Tuning a minibinder against lysozyme

A tyrosine followed closely by two prolines marks one loop of the binding site on this lysozyme. The site also takes in a second loop bearing valine and leucine side chains, along with nearby helical residues. The binder is a 64-residue miniprotein with three helices and a tail. All structures and binding effects described here are computed, not measured.

Target sequence: MNWLEMAIDLAKQFEGCELKAYPDPAKGWLVPTIGYGATGYGINRDTVWTQDQADSDLVNRMRTIGSQLNTLVKVPMTDEQKGALADFAYNLGLTALSNSTLLRLFNSGDAQAASGEFGKWIHAGGVTLPGLVKRRDAERALFLLGS

Starting binder: MDEEKAKAIAEFLMSKLREAESGEDVQAFINLLYKLFKSKKTSEYMKEAMDRVLSRFAKFLIEQ

Predicted complex (target, then binder):
């Protein structure tokens, strides 16, 4: 499998897919959301998707993340490393990755130290979320497999 | 763990979230989920369902 297939597999393993639009936690219905977290043109409060539409959107968003990773990461990536980082960025946002100690260590050439940073991204609202722990563990395992 | 039951409850919670009108109402709902998630009285199925909903919004909620 290439990096894109690995990232999609991770995202589908951990994301719920919503075929009816839902509101953003910060901005409410100003940012209608659907599928695997899709927002933007053509998505409003009344949007309903098929499963095929949601899956196609996920593929397209992962391709965009892959292109952005090629800019952010300053060292060669294996497909496994790129797949793991793509899922990390999909789940937590490219801003979180861009500002992370994880990315700084990876760009310095220390993939082993970078792998240790995945497990830090598991807290929200004053609690550890088991779903984030599991997802970070899967991302780290994939990252290490390619390292 | 009954993954299908937790997924069904998470879908129900998402349906209730869709009824919120403002960002403030959405945030109040999210805060309620955290409160219930922390409670020892909340069942494991409900905690897993809450975890699924909360983890979906990780981009906006995550703390390092």
């Amino acid at each position: 499998m290439n990096w894109l297939e690995m990232a999609i597999d991770l995202a589908k393993q951990f994301e719920g897919c919503e075929l009816k639009a839902y509101p953003d936690p910060a901005k409410g219905w100003l940012v209608p959301t659907i599928g695997y977290g899709a927002t933007g043109y053509g998505i409003n409060r009344d949007t309903v998707w098929t499963q095929d539409q949601a899956d196609s959107d996920l593929v397209n968003r992962m391709r965009t993340i892959g292109s952005q990773l090629n800019t952010l990461v300053k060292v060669p990536m294996t497909d496994e490393q790129k797949g793991a980082l793509a899922d990390f960025a999909y789940n937590l946002g490219l801003t979180a990755l861009s500002n992370s100690t994880l990315l700084r260590l990876f760009n310095s050439g220390d993939a082993q130290a970078a792998s240790g940073e995945f497990g830090k991204w598991i807290h929200a609202g004053g609690v550890t979320l088991p779903g984030l722990v599991k997802r970070r563990d899967a991302e780290r395992a994939l990252f290490l497999l390619g390292s | 763990m009954d993954e299908e039951k937790a997924k069904a409850i998470a879908e129900f919670l998402m349906s209730k979230l869709r009824e919120a009108e403002s960002g403030e109402d959405v945030q109040a709902f999210i805060n309620l989920l955290y409160k219930l998630f922390k409670s020892k009285k909340t069942s494991e199925y409900m905690k897993e369902a809450m975890d699924r909903v909360l983890s979906r919004f990780a981009k906006f909620l995550i703390e390092q």

Each design makes one or more swaps in the parent, the best binder so far, and is compared with it. Swaps always refer to binder positions, and they carry forward only when a design becomes the new parent.

Design 1. With the parent as the baseline, E21D+G23D lowers predicted affinity. Binder Glu21 forms a salt bridge with target Arg45, while Gly23 grazes the target loop from Pro25 to Gly28. The variant cannot be placed reliably on the target. A shorter acid may fall short of Arg45, or a side chain at position 23 may crowd the loop.

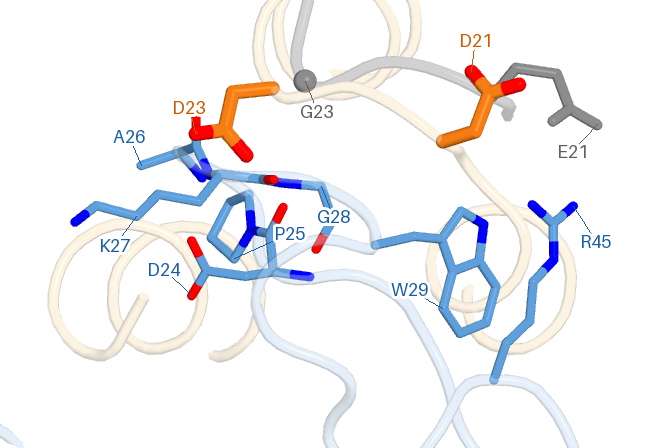
E21D+G23D laid onto the parent's pose near target Pro25 to Trp29 and Arg45, with old side chains gray, new ones orange and target residues blue. These views use one predicted model apiece and draw its polar contacts as dashes; the description keeps to bonds found in a majority of the models.

Design 2. For L54P, the predicted verdict is an impaired binder. Leu54, in the binder's third helix, rests against target Leu129, and with proline there no dependable complex emerges. Proline offers less hydrophobic reach and lacks the backbone hydrogen-bond donor a helix uses, so both packing and fold may suffer.

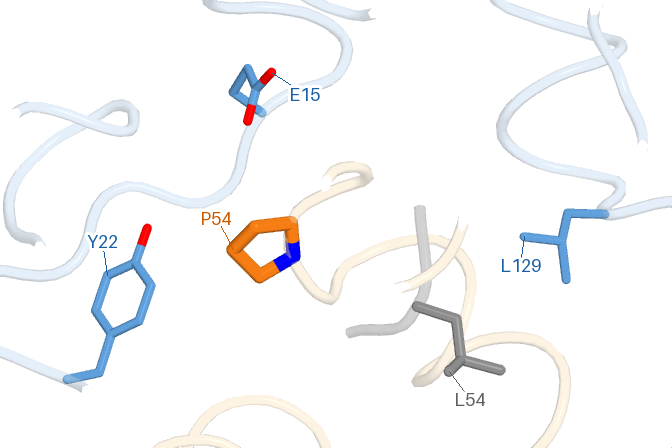
L54P laid onto the parent's pose, with target Glu15, Tyr22 and Leu129.

Design 3. In silico, the affinity of L54K declines relative to the parent. Its binding mode is unresolved. Lysine suits helices, so helix breaking is unlikely to explain both losses at this position. More plausibly, the spot beside target Leu129 calls for a nonpolar side chain.

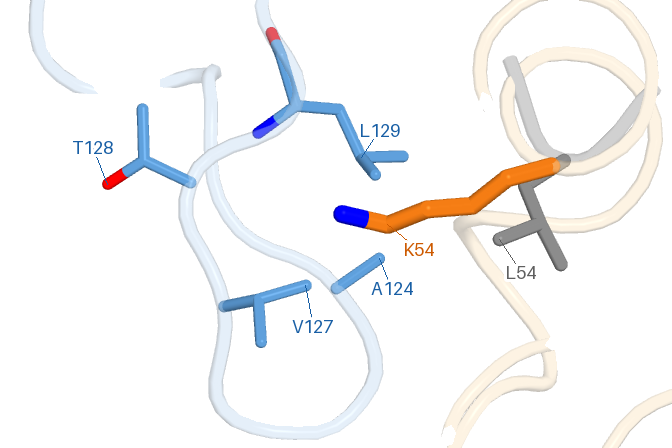
L54K laid onto the parent's pose, with target Ala124 and Val127 to Leu129.

Design 4. The swap modeled here is R18H, and it appears to impair binding. Arg18, in the binder's first helix, pairs with target Glu18, hydrogen-bonds to the backbone of Lys20 and Ala21, and lies against Tyr22 and Trp29. The variant has no trustworthy placement. Histidine, shorter and mostly neutral, probably cannot sustain this network.

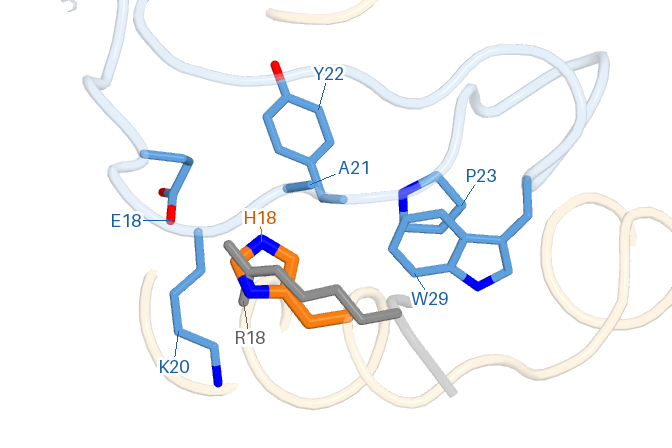
R18H with target Glu18, Lys20, Ala21, Tyr22 and Trp29.

Design 5. Predicted binding by R56N+I62S trails that of the parent. In the binder's tail, Arg56 makes another salt bridge to target Glu18, and Ile62 nestles among target Leu92, Trp121, Ile122 and His123. The new contacts are uncertain. One swap removes a charge and the other removes hydrophobic bulk, so either could be responsible.

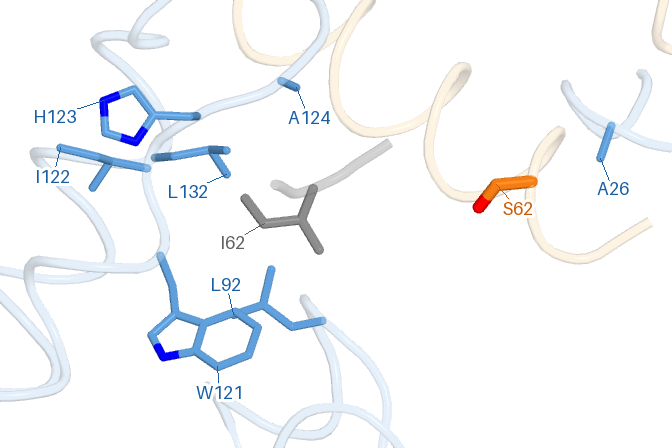
I62S laid onto the parent's pose, with target Leu92 and Trp121 to Ala124.

Design 6. Against the parent, K38L+L54I keeps predicted affinity about at baseline. Binder Leu38 meets target Val127 as the lysine does, and Ile54 keeps the contact with target Leu129, although binder Tyr34, Ser55 and Glu63 lose some packing. Nonpolar replacements seem tolerated here, but the pair is not carried forward.

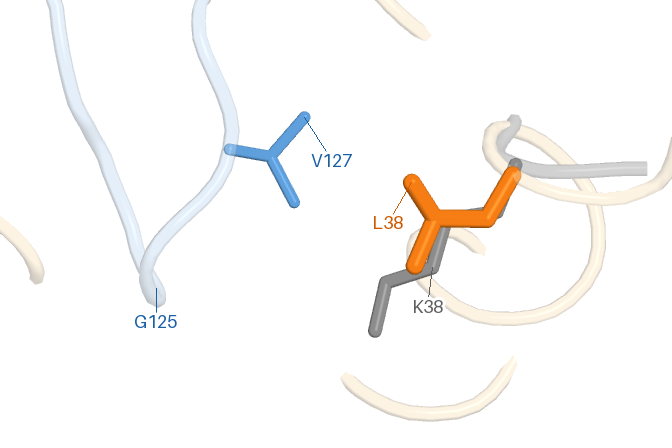
K38L with target Gly125 and Val127.

Design 7. The computed verdict on R18L+D51E is an impaired binder. Asp51, in the binder's third helix, touches target Pro130 and hydrogen-bonds to the backbone of Gly131. No clear bound arrangement is found for the variant. Leucine cannot make Arg18's polar side-chain contacts, and the longer glutamate may overshoot its backbone partner.

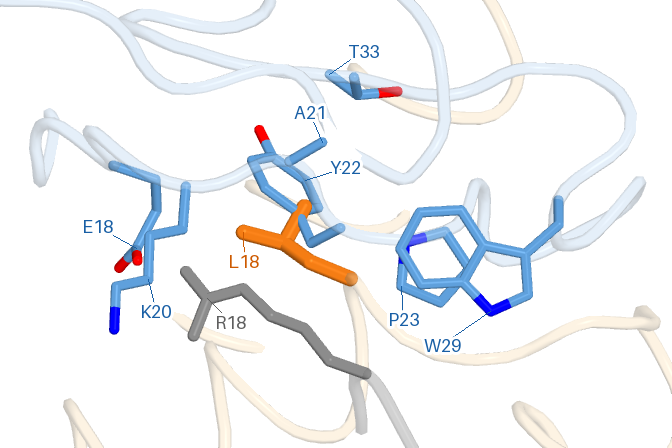
R18L laid onto the parent's pose, with target Glu18, Lys20 to Pro23 and Trp29.

Design 8. In silico, the affinity of A20E+R56H falls below the parent's. Binder Ala20 bonds to target Trp29 through its own backbone, which glutamate could in principle also do. The variant's position is uncertain, but as in design 5, losing Arg56's salt bridge to target Glu18 is a plausible cause. Neither design isolates it.

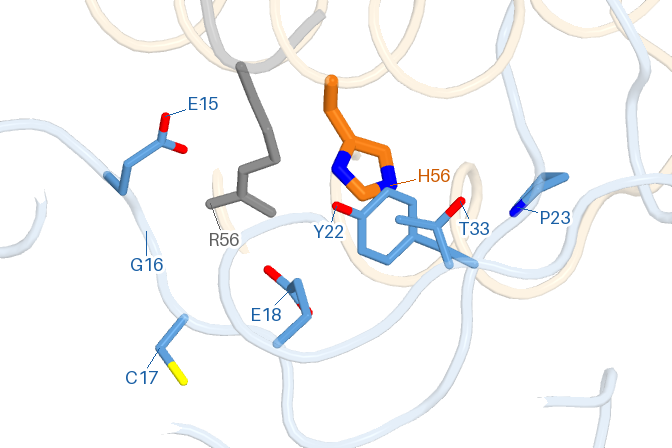
R56H laid onto the parent's pose, with target Glu15 to Glu18 and Tyr22.

Design 9. Modeled next is R18V+D51L, which appears to weaken binding. Both swaps replace charged, hydrogen-bonding side chains with hydrocarbon, and no convincing complex results. The side-chain links to target Glu18 and Gly131 are presumably lost. Histidine, leucine and valine at binder position 18 all accompany predicted losses, though only histidine is tested alone.

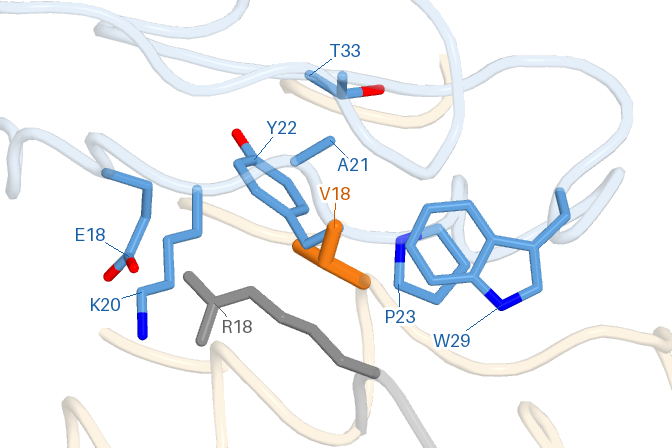
R18V laid onto the parent's pose, with target Glu18, Tyr22 and Trp29.

Design 10. Predicted binding by L17W far surpasses that of the parent. Leu17, in the binder's first helix, reaches only target Pro23. Tryptophan covers Tyr22, Pro23 and Pro25 and hydrogen-bonds to the Pro23 backbone. Proline rings stack well on aromatic faces, and the indole also has an NH to donate, which likely explains the gain. Elsewhere, binder Glu21, Gln27 and Ser55 gain hydrogen bonds to target Trp29, Pro25 and Asn91, respectively, while binder Ile62 loses much of its packing. This design becomes the parent.

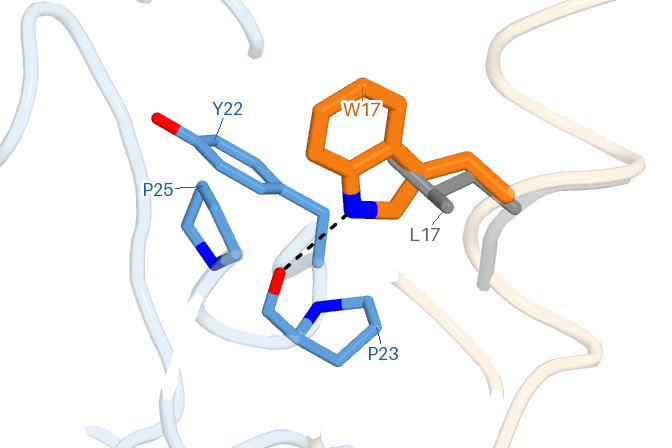
L17W with target Tyr22, Pro23 and Pro25.

Design 11. With the new parent as the baseline, F37V sharply lowers predicted affinity. Phe37, in the binder's second helix, lies across target Val127 and Leu129. The variant cannot be positioned with confidence. Valine is probably too short to cover this hydrophobic patch, and its branched shape is less suited to a helix.

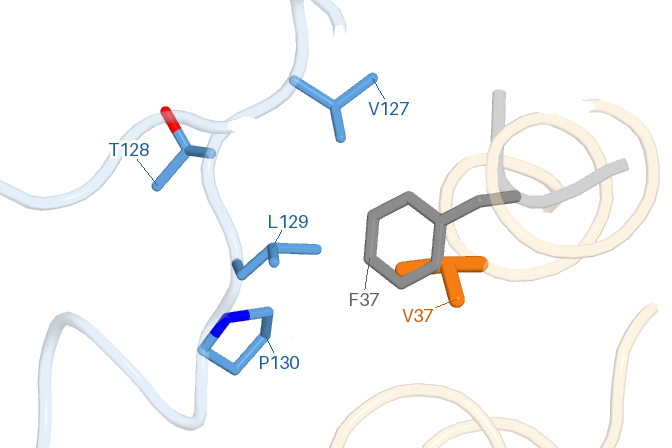
F37V with target Val127 to Pro130.

Design 12. For A58G+E63D, the predicted verdict is an improved binder. In this parent's tail, Glu63 has no lasting partner. Asp63 pairs backbone to backbone with target His123, rests on His123 and Ala124, and hydrogen-bonds to the backbone of Gly125 and Gly126. Binder Gly58 gives up alanine's contact with target Leu132, while Ile62 regains target Leu92 and Ile122. The shorter acid may fit the turn better, and glycine may let the tail settle. Both swaps are kept.

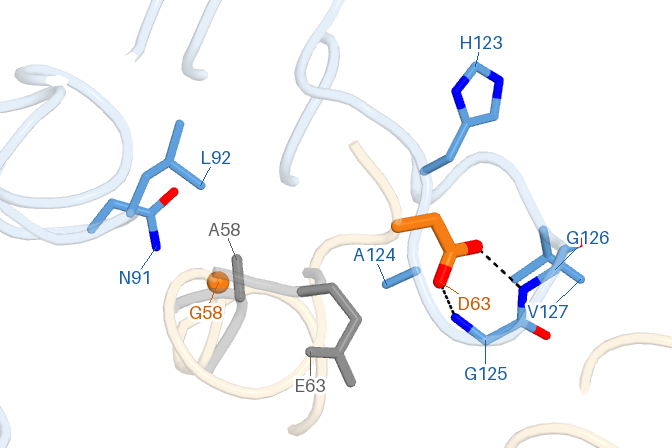
A58G+E63D, with the old binder laid onto the new pose, near target Asn91, Leu92 and His123 to Val127.

Design 13. In silico, the affinity of F60Y+Q64N improves over the parent. Phe60, in the binder's tail, touches only target Pro25, whereas tyrosine spans Asp24 to Ala26 and hydrogen-bonds to Asp24, presumably through its hydroxyl. Binder Asn64 stays against target Trp121 and adds a bond to the Lys120 backbone. Either new bond may help, although binder Phe37 slips off target Pro130. The pair carries forward.

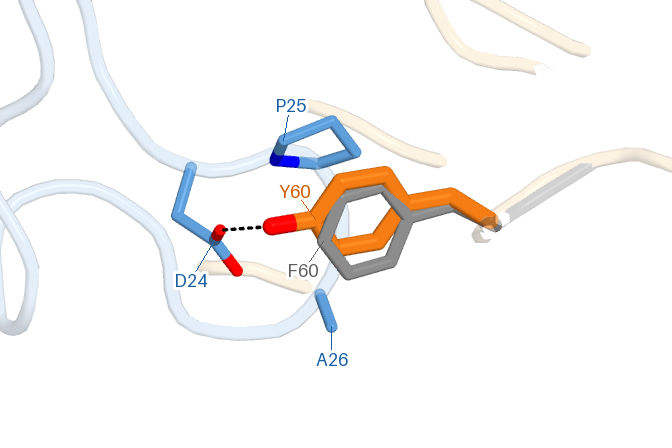
F60Y with target Asp24, Pro25 and Ala26.

Design 14. The pair modeled here is Y34L+F57H, and it appears to enhance binding. In the binder's second helix, Leu34 keeps target Ala124 and Val127 but drops Gly125. In the tail, His57 meets target Tyr22 and Pro25 just as phenylalanine does. These contacts do not explain the gain, though binder Phe37 recovers target Pro130 and Asp63 now rests against target Gly125. This design becomes the parent.

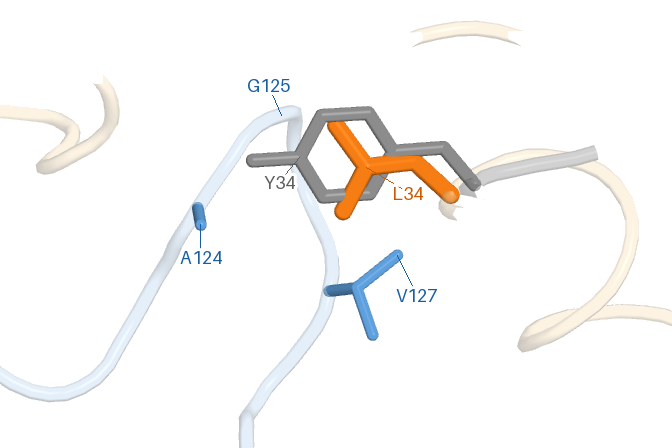
Y34L with target Ala124, Gly125 and Val127.

Design 15. Predicted binding by V26A+F37V falls far behind that of the parent. Binder Val26, in the second helix, sits against target Pro23 and Pro25, while Phe37 covers target Val127, Leu129 and Pro130. Trimming both leaves no reliable complex. F37V alone is very costly in design 11, so the effect of V26A remains unknown.

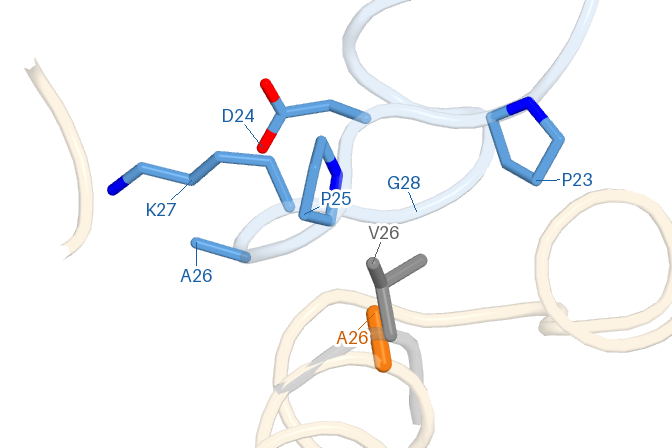
V26A with target Pro23 to Gly28.

Design 16. Relative to the parent, W17Y+A49G lowers predicted affinity. Binder Tyr17 retains target Tyr22 and Pro23, including the backbone bond, but misses Pro25. Binder His57 loses target Tyr22, while Leu54 gains packing against target Leu129. Position 49 has no stable target contact before or after. The smaller ring may cover too little, or glycine may loosen the third helix.

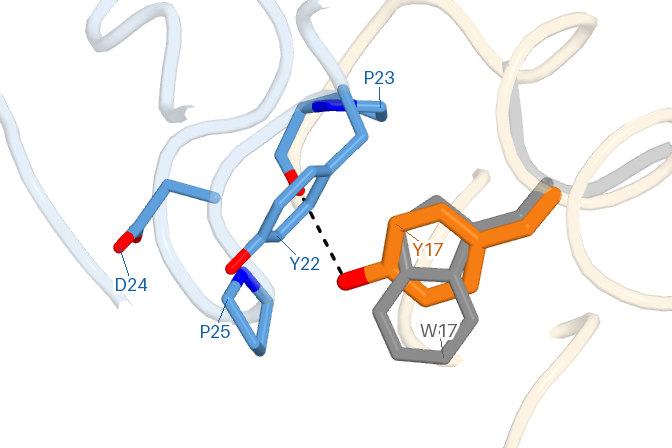
W17Y with target Tyr22 to Pro25.

Design 17. The computed verdict on W17Y+F37V is a severely impaired binder. The swaps shrink the aromatic groups facing target Pro23 in one loop and Val127 in the other, and the bound geometry becomes uncertain. The size of the loss fits the other F37V designs, so it says little about tyrosine.

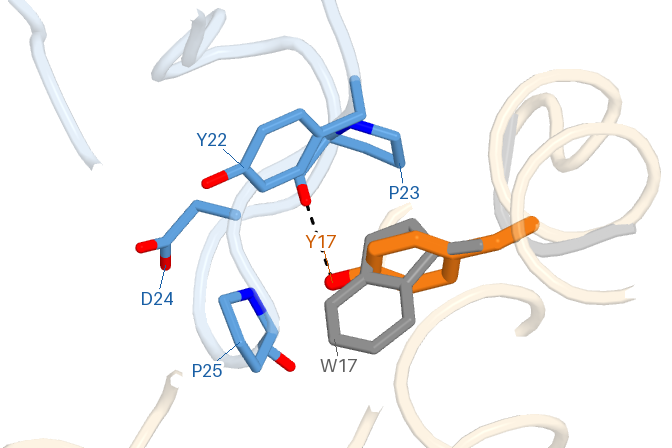
W17Y beside target Tyr22, Pro23, Asp24 and Pro25.

Design 18. In silico, the affinity of W17Y+L54A declines steeply from the parent's. Binder Leu54 only brushes target Leu129 in the parent, yet this variant, unlike design 16, has no credible placement. Leucine may therefore support the binder's own fold, although neither swap is isolated here.

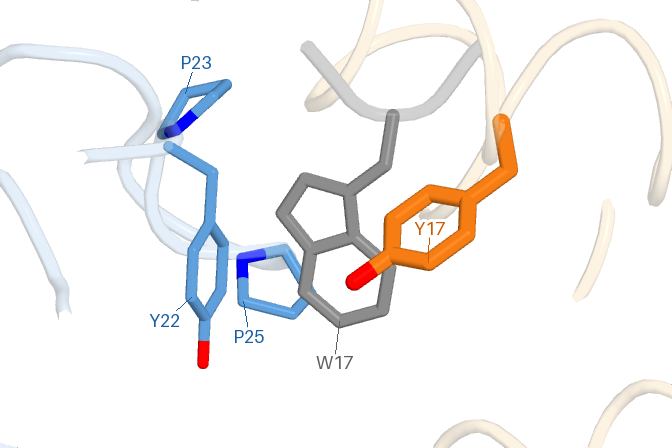
W17Y near target Tyr22, Pro23 and Pro25.

The best binder overall is design 14, which carries L17W+Y34L+F57H+A58G+F60Y+E63D+Q64N. It is predicted to bind far better than the starting binder, and its interface is modeled with confidence.

Final binder: MDEEKAKAIAEFLMSKWREAESGEDVQAFINLLLKLFKSKKTSEYMKEAMDRVLSRHGKYLIDN

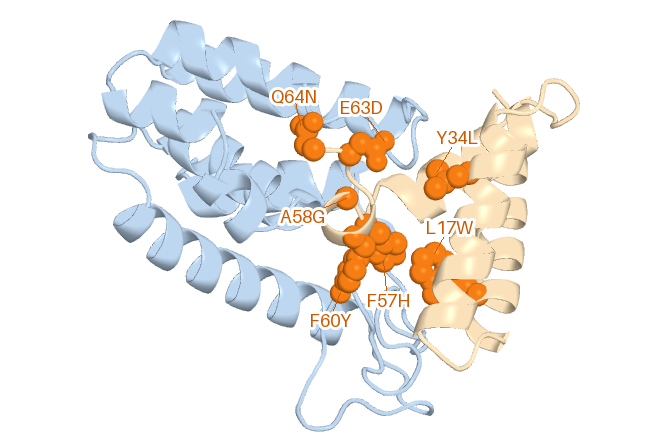
The whole final complex, with the target pale blue, the binder pale orange and side chains that differ from the start as orange spheres.

The predictions favor a large aromatic side chain against each of the two target loops: tryptophan at binder position 17 for target Tyr22, Pro23 and Pro25, and phenylalanine at 37 for target Val127, Leu129 and Pro130. They also favor arginine at binder position 18, reaching target Glu18 and the nearby backbone, and leucine or perhaps isoleucine at 54.

On the less direct evidence of paired swaps, they favor keeping binder Glu21 and Arg56 for their salt bridges, Asp51 for its bond to the target backbone, and Ile62 for hydrophobic packing. The tail appears to benefit from hydrogen-bonding groups, with Tyr60 facing target Asp24 and Asp63 facing target Gly125 and Gly126. The changes to avoid, by these predictions, are shrinking the aromatics at 17 and 37, removing the interface arginines, and putting proline or lysine at position 54.